Fitting a minibinder to adenylate kinase

How can a small protein grip a surface that is part charge, part grease and part bare backbone? That was the problem posed by this site on adenylate kinase from Bacillales, where a glycine-rich loop lies near lysine-bearing helices and exposed hydrophobic side chains. Any polar group that a binder buries there needs a partner to replace the water it loses.

The target's sequence: MKKIIFVGGIHGVGKTSFCNELSSSHNLLHYSASKLIAQEKKEQFSKNKYIDNIDKNQDLLIEAINNYTPDNKWFLLDGHFCLLNKEGIITKVPEETFHIMRPQGIIVLKDCIENIVLKLRKRDGTDYDINLLQSFQKAELDYSRLISHELNIPLLIYNITDPKDALYSFINTVLHSYLEIKGENRK

The starting binder, of 68 residues: GRRPLTQAEKLARVARHEELVEEIERLLGEDSFKAESSLELFIQAMDDPGRMDEVIALFEAIVRAARQ

A model of the two together, with the target as the first chain:
């Protein structure tokens, strides 16, 4: 079983900077779900393999976690609960993906939509639809709450402007609860 | 093109796609929508070899625009 804290949040919320800072401050590894998928897909492509599945990218994520991440070290896995499809429709990552992954904690980053739009405009040179991004962030948060509830996984919804005390307390609670569940601290 | 690409030709194009996606992420940041969309296209291009050169050209245009 992998030691995973899953980090969600929509594009432009600052997920990479957050994960880099948190991984440094707490001696955690950091992996990107999209990059793991790309790595596994490239590996299968180079060997002329093909996995015929309905949600191929999410199946690739599970295989990539198994193949490219350690068993003995905690890591942040940054990703999304919801994605936009080619038609611009908000689509949920299948619940089965999270059931198989079994993260021990979930952090979902949020920010006010105006800050996200400004950040994306500065980086991409594009003014994104505020209403779409607002719906996307709401969907991300709502689905993360559902997954947390259905799978009994601790959840922190963290505004990037919040003090870090709650974040650090959450991390420590997840780490201690994992050890207690596994009985590694018992005498 | 009209003839199927050999496996070696496909792998060379995949390597070029990957190089360009990494440069896009460096220039725009991994949190940008455009950078993440480029990674998604890289992933999809491996399923559609007939579009590989078109997607490479798109990535090259993104890199040129970002360097200005």
């Amino acid at each position: 079983m992998k030691k995973i804290i899953f980090v969600g949040g929509i594009h432009g919320v600052g997920k990479t900077s957050f994960c880099n800072e948190l991984s440094s401050s707490h001696n955690l590894l950091h992996y990107s779900a999209s990059k793991l998928i790309a790595q596994e897909k490239k590996e299968q492509f180079s060997k002329n393999k093909y996995i015929d599945n309905i949600d191929k990218n999410q199946d690739l994520l599970i295989e990539a976690i198994n193949n490219y991440t350690p068993d003995n070290k905690w890591f942040l896995l940054d990703g999304h609960f919801c994605l936009l499809n080619k038609e611009g429709i908000i689509t949920k990552v299948p619940e089965e993906t999270f059931h198989i992954m079994r993260p021990q904690g979930i952090i979902v980053l949020k920010d006010c939509i105006e800050n996200i739009v400004l950040k994306l405009r500065k980086r991409d040179g594009t003014d994104y639809d505020i209403n779409l991004l607002q719906s996307f962030q709401k969907a991300e948060l709502d689905y993360s709450r559902l997954i947390s509830h259905e799978l009994n996984i601790p959840l922190l919804i963290y505004n990037i402007t919040d003090p870090k005390d709650a974040l650090y307390s959450f991390i420590n609670t997840v780490l201690h609860s994992y050890l207690e569940i596994k009985g590694e601290n018992r005498k | 093109g009209r003839r199927p690409l050999t496996q070696a030709e496909k792998l060379a194009r995949v390597a070029r796609h990957e190089e360009l996606v990494e440069e896009i992420e460096r220039l725009l940041g991994e949190d940008s929508f455009k950078a993440e969309s480029s990674l998604e296209l890289f992933i999809q291009a491996m399923d559609d070899p007939g579009r590989m050169d078109e997607v490479i050209a798109l990535f090259e245009a993104i890199v040129r625009a970002a360097r200005q």

Every structure and outcome here was computed, and none was checked by experiment.

At the outset, the binder's first helix lay against target K42 and F45. The following loop met the target's glycine-rich stretch around G14, and the second helix ran from target H11 and D124 to F45. Each mutant was built on the best design so far.

Predicted binding by the first mutant, I43F, fell far below that of the starting design. Binder I43 had nestled against target I37, A38 and K41, and with phenylalanine no reliable complex emerged. The ring was probably too bulky for that space.

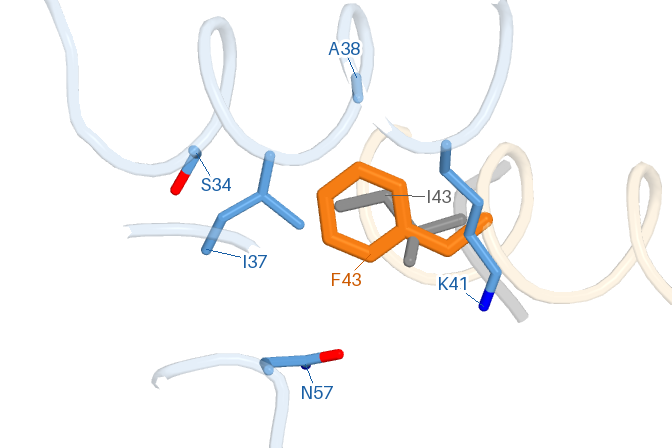
I43F near target I37, A38 and K41, with the old side chain gray, the new one orange and the target's residues blue. Only one of the repeated predictions is pictured each time, with dashes for its possible hydrogen bonds; the discussion ignores those that don't recur across predictions.

With the starting design as the baseline, D31T/D47Q sharply lowered predicted affinity. Binder D31 had hydrogen-bonded to the backbone of target K15 and T16, much as a phosphate might, while binder D47 formed a salt bridge with target K41. Both charges vanished, and the binder's placement became uncertain. Either substitution could have been responsible.

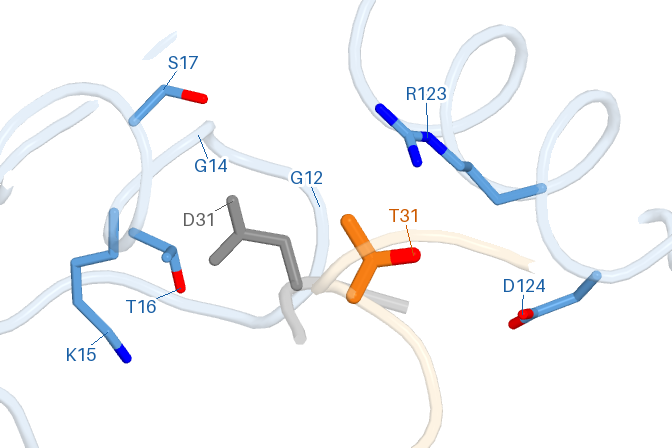
D31T near target G14, K15 and T16, with the mutant laid onto the earlier pose.

Were the binder to take on F33V/E36A, the expected result would be a large loss of binding. Its F33 had touched target H11, L84 and Y128, and its E36 had hydrogen-bonded to target H11 and H80. The mutant found no convincing fit, perhaps because the smaller side chains left this region unfilled.

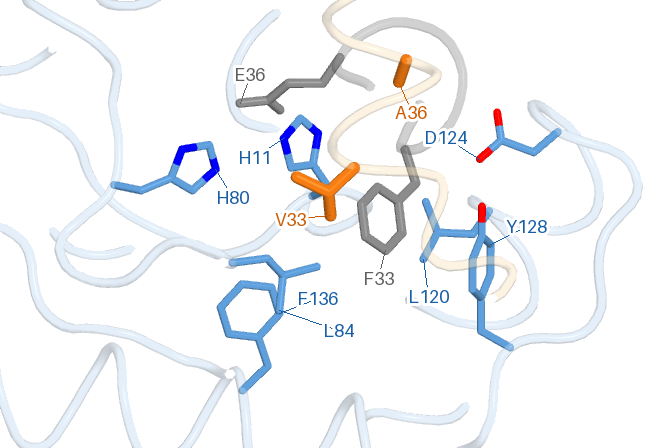
F33V/E36A among target H11, H80, L84 and Y128.

In the prediction, binding by F42L surpassed that of the starting design. Binder F42 had rested on target A38, whereas leucine made no lasting contact, so the contacts did not explain the gain. This mutant became the best design so far.

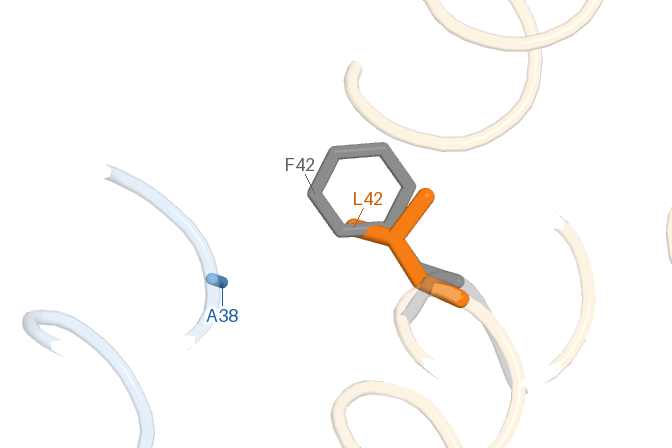
F42L beside target A38.

Against that new baseline, E36I/L39Y greatly reduced computed affinity, and the mutant could not be placed with confidence. Isoleucine could not supply binder E36's hydrogen bonds to the target histidines, and tyrosine may have crowded target S34 and K35, where binder L39 had sat. The two effects could not be separated.

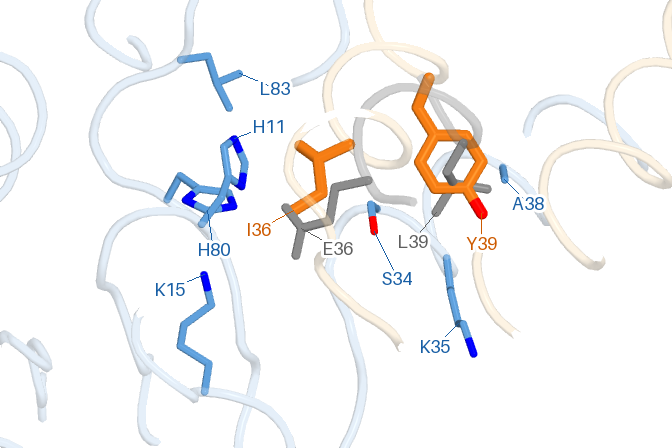
E36I/L39Y near target H11, H80, S34 and K35.

Adopting M52R would, by prediction, cost the binder much of its binding. Its M52, in the third helix, only grazed target F45, yet arginine left no dependable complex. A positive charge near the target's lysines, or disturbed packing within the binder, might have been the cause.

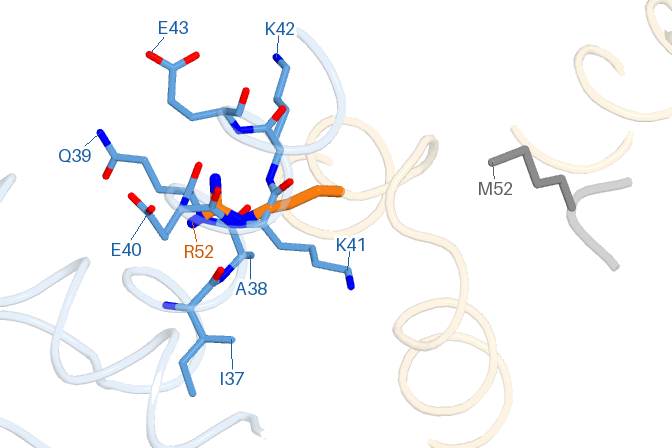
M52R near target K41 and K42, with the mutant laid onto the earlier pose.

Modelled binding by G50E trailed far behind the best design so far. Binder G50 had no steady contact to lose, but the mutant's position on the target became uncertain. Possibly the binder's own fold needed glycine there.

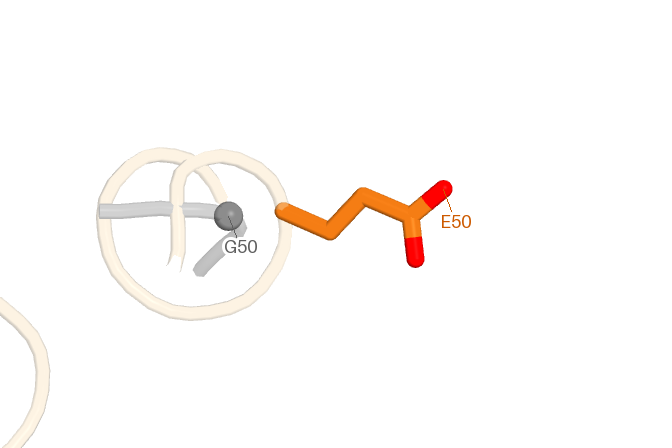
G50E laid onto the earlier pose, with no target residue close enough to draw.

Relative to the best design so far, K10L/L42F raised predicted affinity. Binder L10 lay against target F45 as lysine had, and the restored F42 brushed target A38. Elsewhere, binder D31 gained a hydrogen bond to target S17, and the backbone of binder I43 gained one to target K41. The pair was carried forward, leaving K10L as the only change from the start. That pointed to leucine as helpful, plausibly because an uncharged, greasy side chain better suited the aromatic ring.

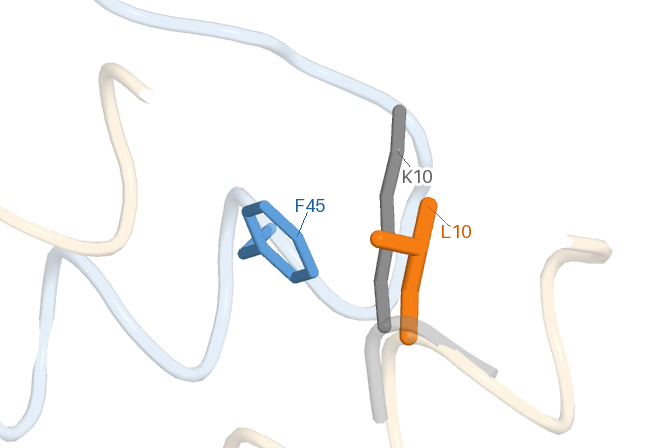
K10L beside target F45.

If the binder took on M46I, a steep loss of binding would be expected. Its methionine had spanned target K41, K42 and F45, whereas the shorter, branched isoleucine missed K42. New polar contacts, from binder Q7 to the backbone of target S46 and from binder E36 to target K15, evidently did not compensate.

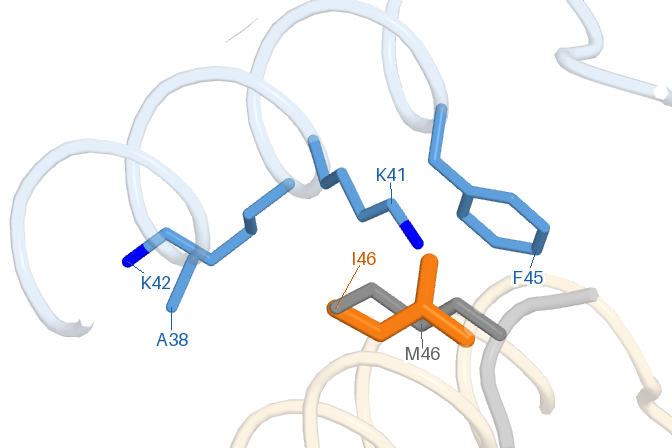
M46I among target K41, K42 and F45.

Binding by L28Q/S32I was predicted to fall well short of the best design so far. Binder L28 had skimmed target R123 and D124, and binder S32 had hydrogen-bonded to D124. No trustworthy arrangement remained. Replacing a hydroxyl with hydrocarbon beside a carboxylate was a plausible cause, though L28Q may have contributed.

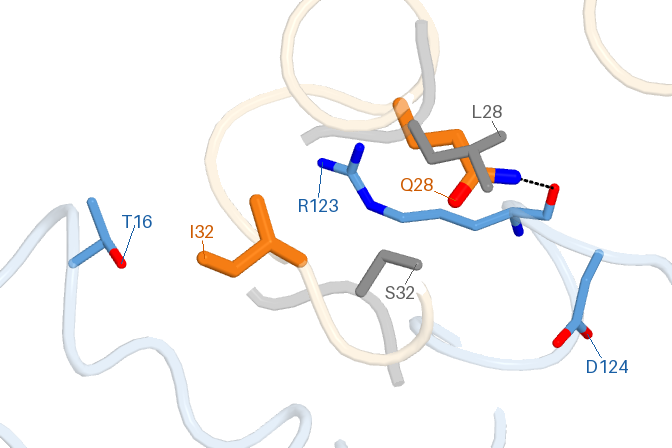
L28Q/S32I near target T16, R123 and D124.

From the same baseline, Q7G lowered computed affinity substantially. Binder Q7, which began by hydrogen-bonding to the backbone of target F45, now leaned on target N48. Glycine kept no steady contact, and may also have loosened the first helix.

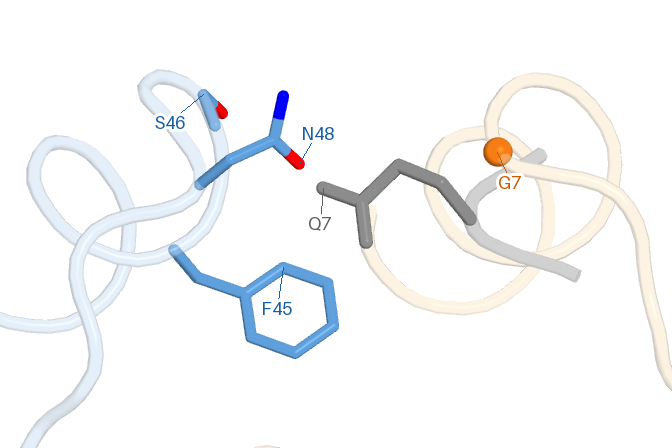
Q7G near target F45, S46 and N48.

With Q7A instead, the binder would again be expected to lose much of its binding. Alanine only brushed target F45 and N48, and binder I43 lost its packing against target K41. Since alanine favors helices, both results suggested that glutamine's reach or polarity mattered.

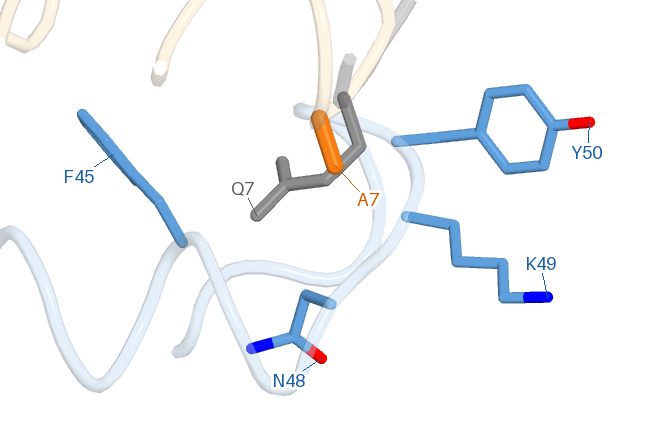
Q7A near target F45 and N48, with the old binder laid onto the new pose.

Predicted binding by F33L/E40Y lagged far behind the best design so far, with no settled binding position. Leucine removed the binder's ring from target H11, L84 and Y128, while tyrosine added bulk where binder E40 had lightly touched target H11 and L83. Both mutants lacking F33 had fared poorly, but each carried a second substitution.

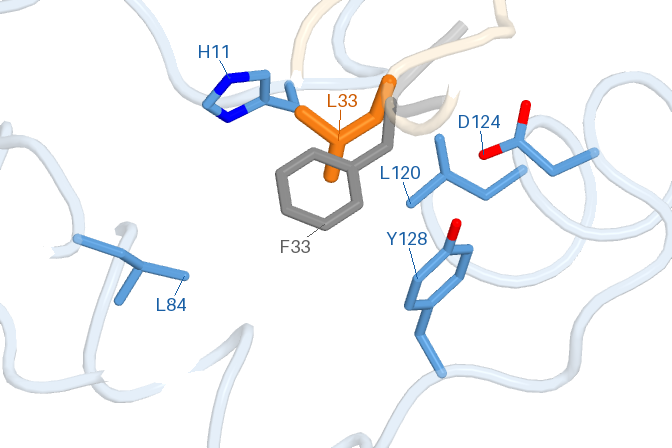
F33L near target H11, L84 and Y128, with the mutant laid onto the earlier pose.

Compared with the best design so far, L10R cut modelled affinity severely. Binder L10's contact with target F45 gave way to an uncertain complex. Arginine can stack on aromatic rings, but leucine had outperformed both it and lysine, suggesting a preference for an uncharged side chain here.

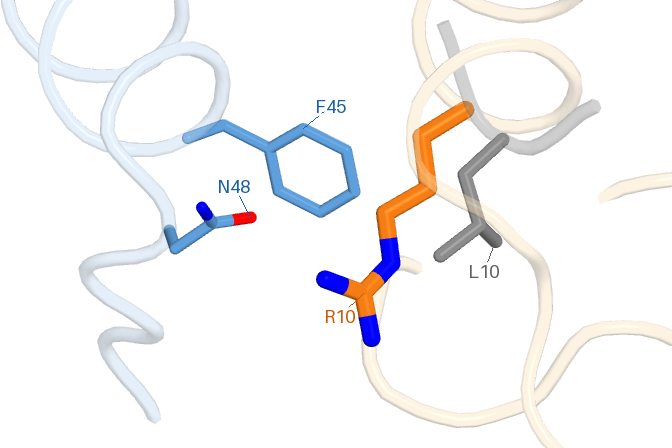
L10R near target F45 and N48, with the mutant laid onto the earlier pose.

Were the binder given M46K, the predicted result would be a major loss of binding. The substitution put a positive charge where methionine had lain against target K41, K42 and F45, and no credible complex formed. Taken with M46I, this suggested that the position needed both length and neutrality.

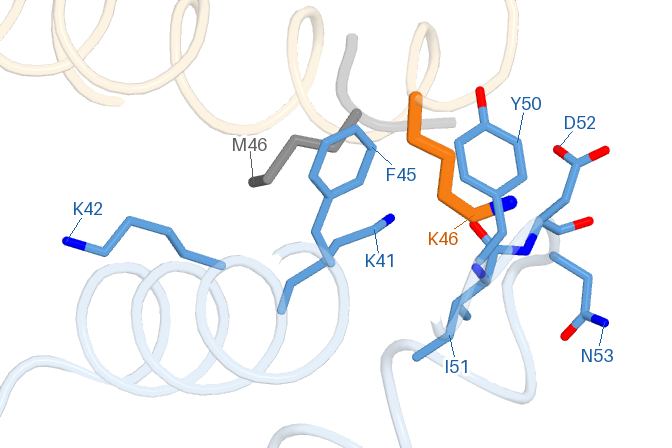
M46K near target K41, K42 and F45, with the mutant laid onto the earlier pose.

Computed binding by E18V was much weaker than that of the best design so far. Valine still touched target K42 but could not keep glutamate's salt bridge, the likeliest cause. Binder E30 gained packing against target K35, but binder V14, D31 and L39 lost contacts with target K42, S17 and K35, respectively.

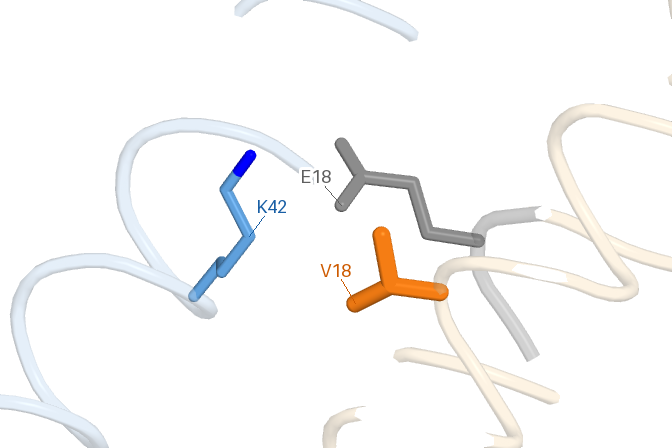
E18V beside target K42.

With the best design so far as the baseline, H17Q raised predicted affinity and was kept. Neither residue at this position in the binder's first helix touched the target steadily, and binder E30 lost its salt bridge to target K35. The contacts thus offered no explanation, although glutamine may have suited the helix better.

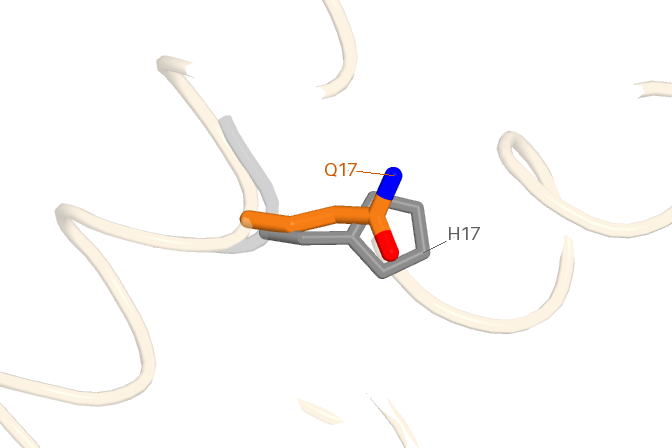
H17Q, with no target residue close enough to draw.

The best design overall was therefore K10L/H17Q. It was predicted to bind far better than the start, with a confidently modelled interface.

Its sequence: GRRPLTQAELLARVARQEELVEEIERLLGEDSFKAESSLELFIQAMDDPGRMDEVIALFEAIVRAARQ

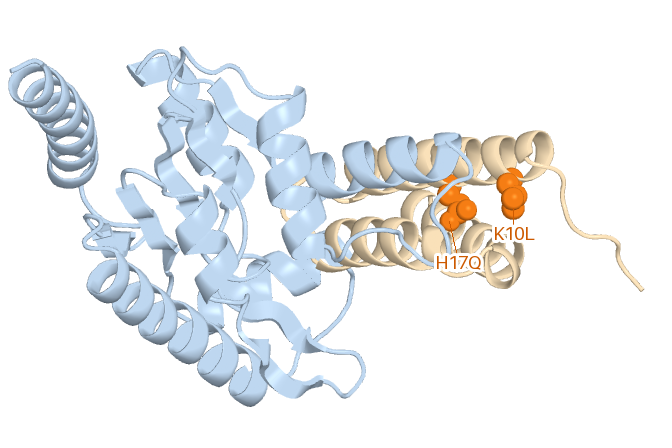
The final complex, with the target pale blue, the binder pale orange and the side chains that differ from the start as orange spheres.

So what did this target want? Around target F45 and the neighboring lysine stems, the predictions favored uncharged, hydrophobic binder residues: leucine at 10, isoleucine at 43 and methionine at 46 and 52, alongside the untested L11 and V14. At the lysine tips they favored acids, most clearly binder E18 against target K42. Binder E25 and D47 likewise paired with target K35 and K41.

At the other end, the favored design held binder D31 against the glycine-rich loop, S32 and K34 at target D124, F33 against target H11 and Y128, and E36 at target H11 and H80. That evidence was less direct, since these residues were changed only in double mutants or, for K34, not at all.

The predictions also favored glutamine at binder positions 7 and 17 and glycine at 50, although none made a steady contact in the final model. They argued against positive charge at binder positions 10, 46 and 52, an aromatic ring at 43, and shorter side chains at 7, 18 and 46.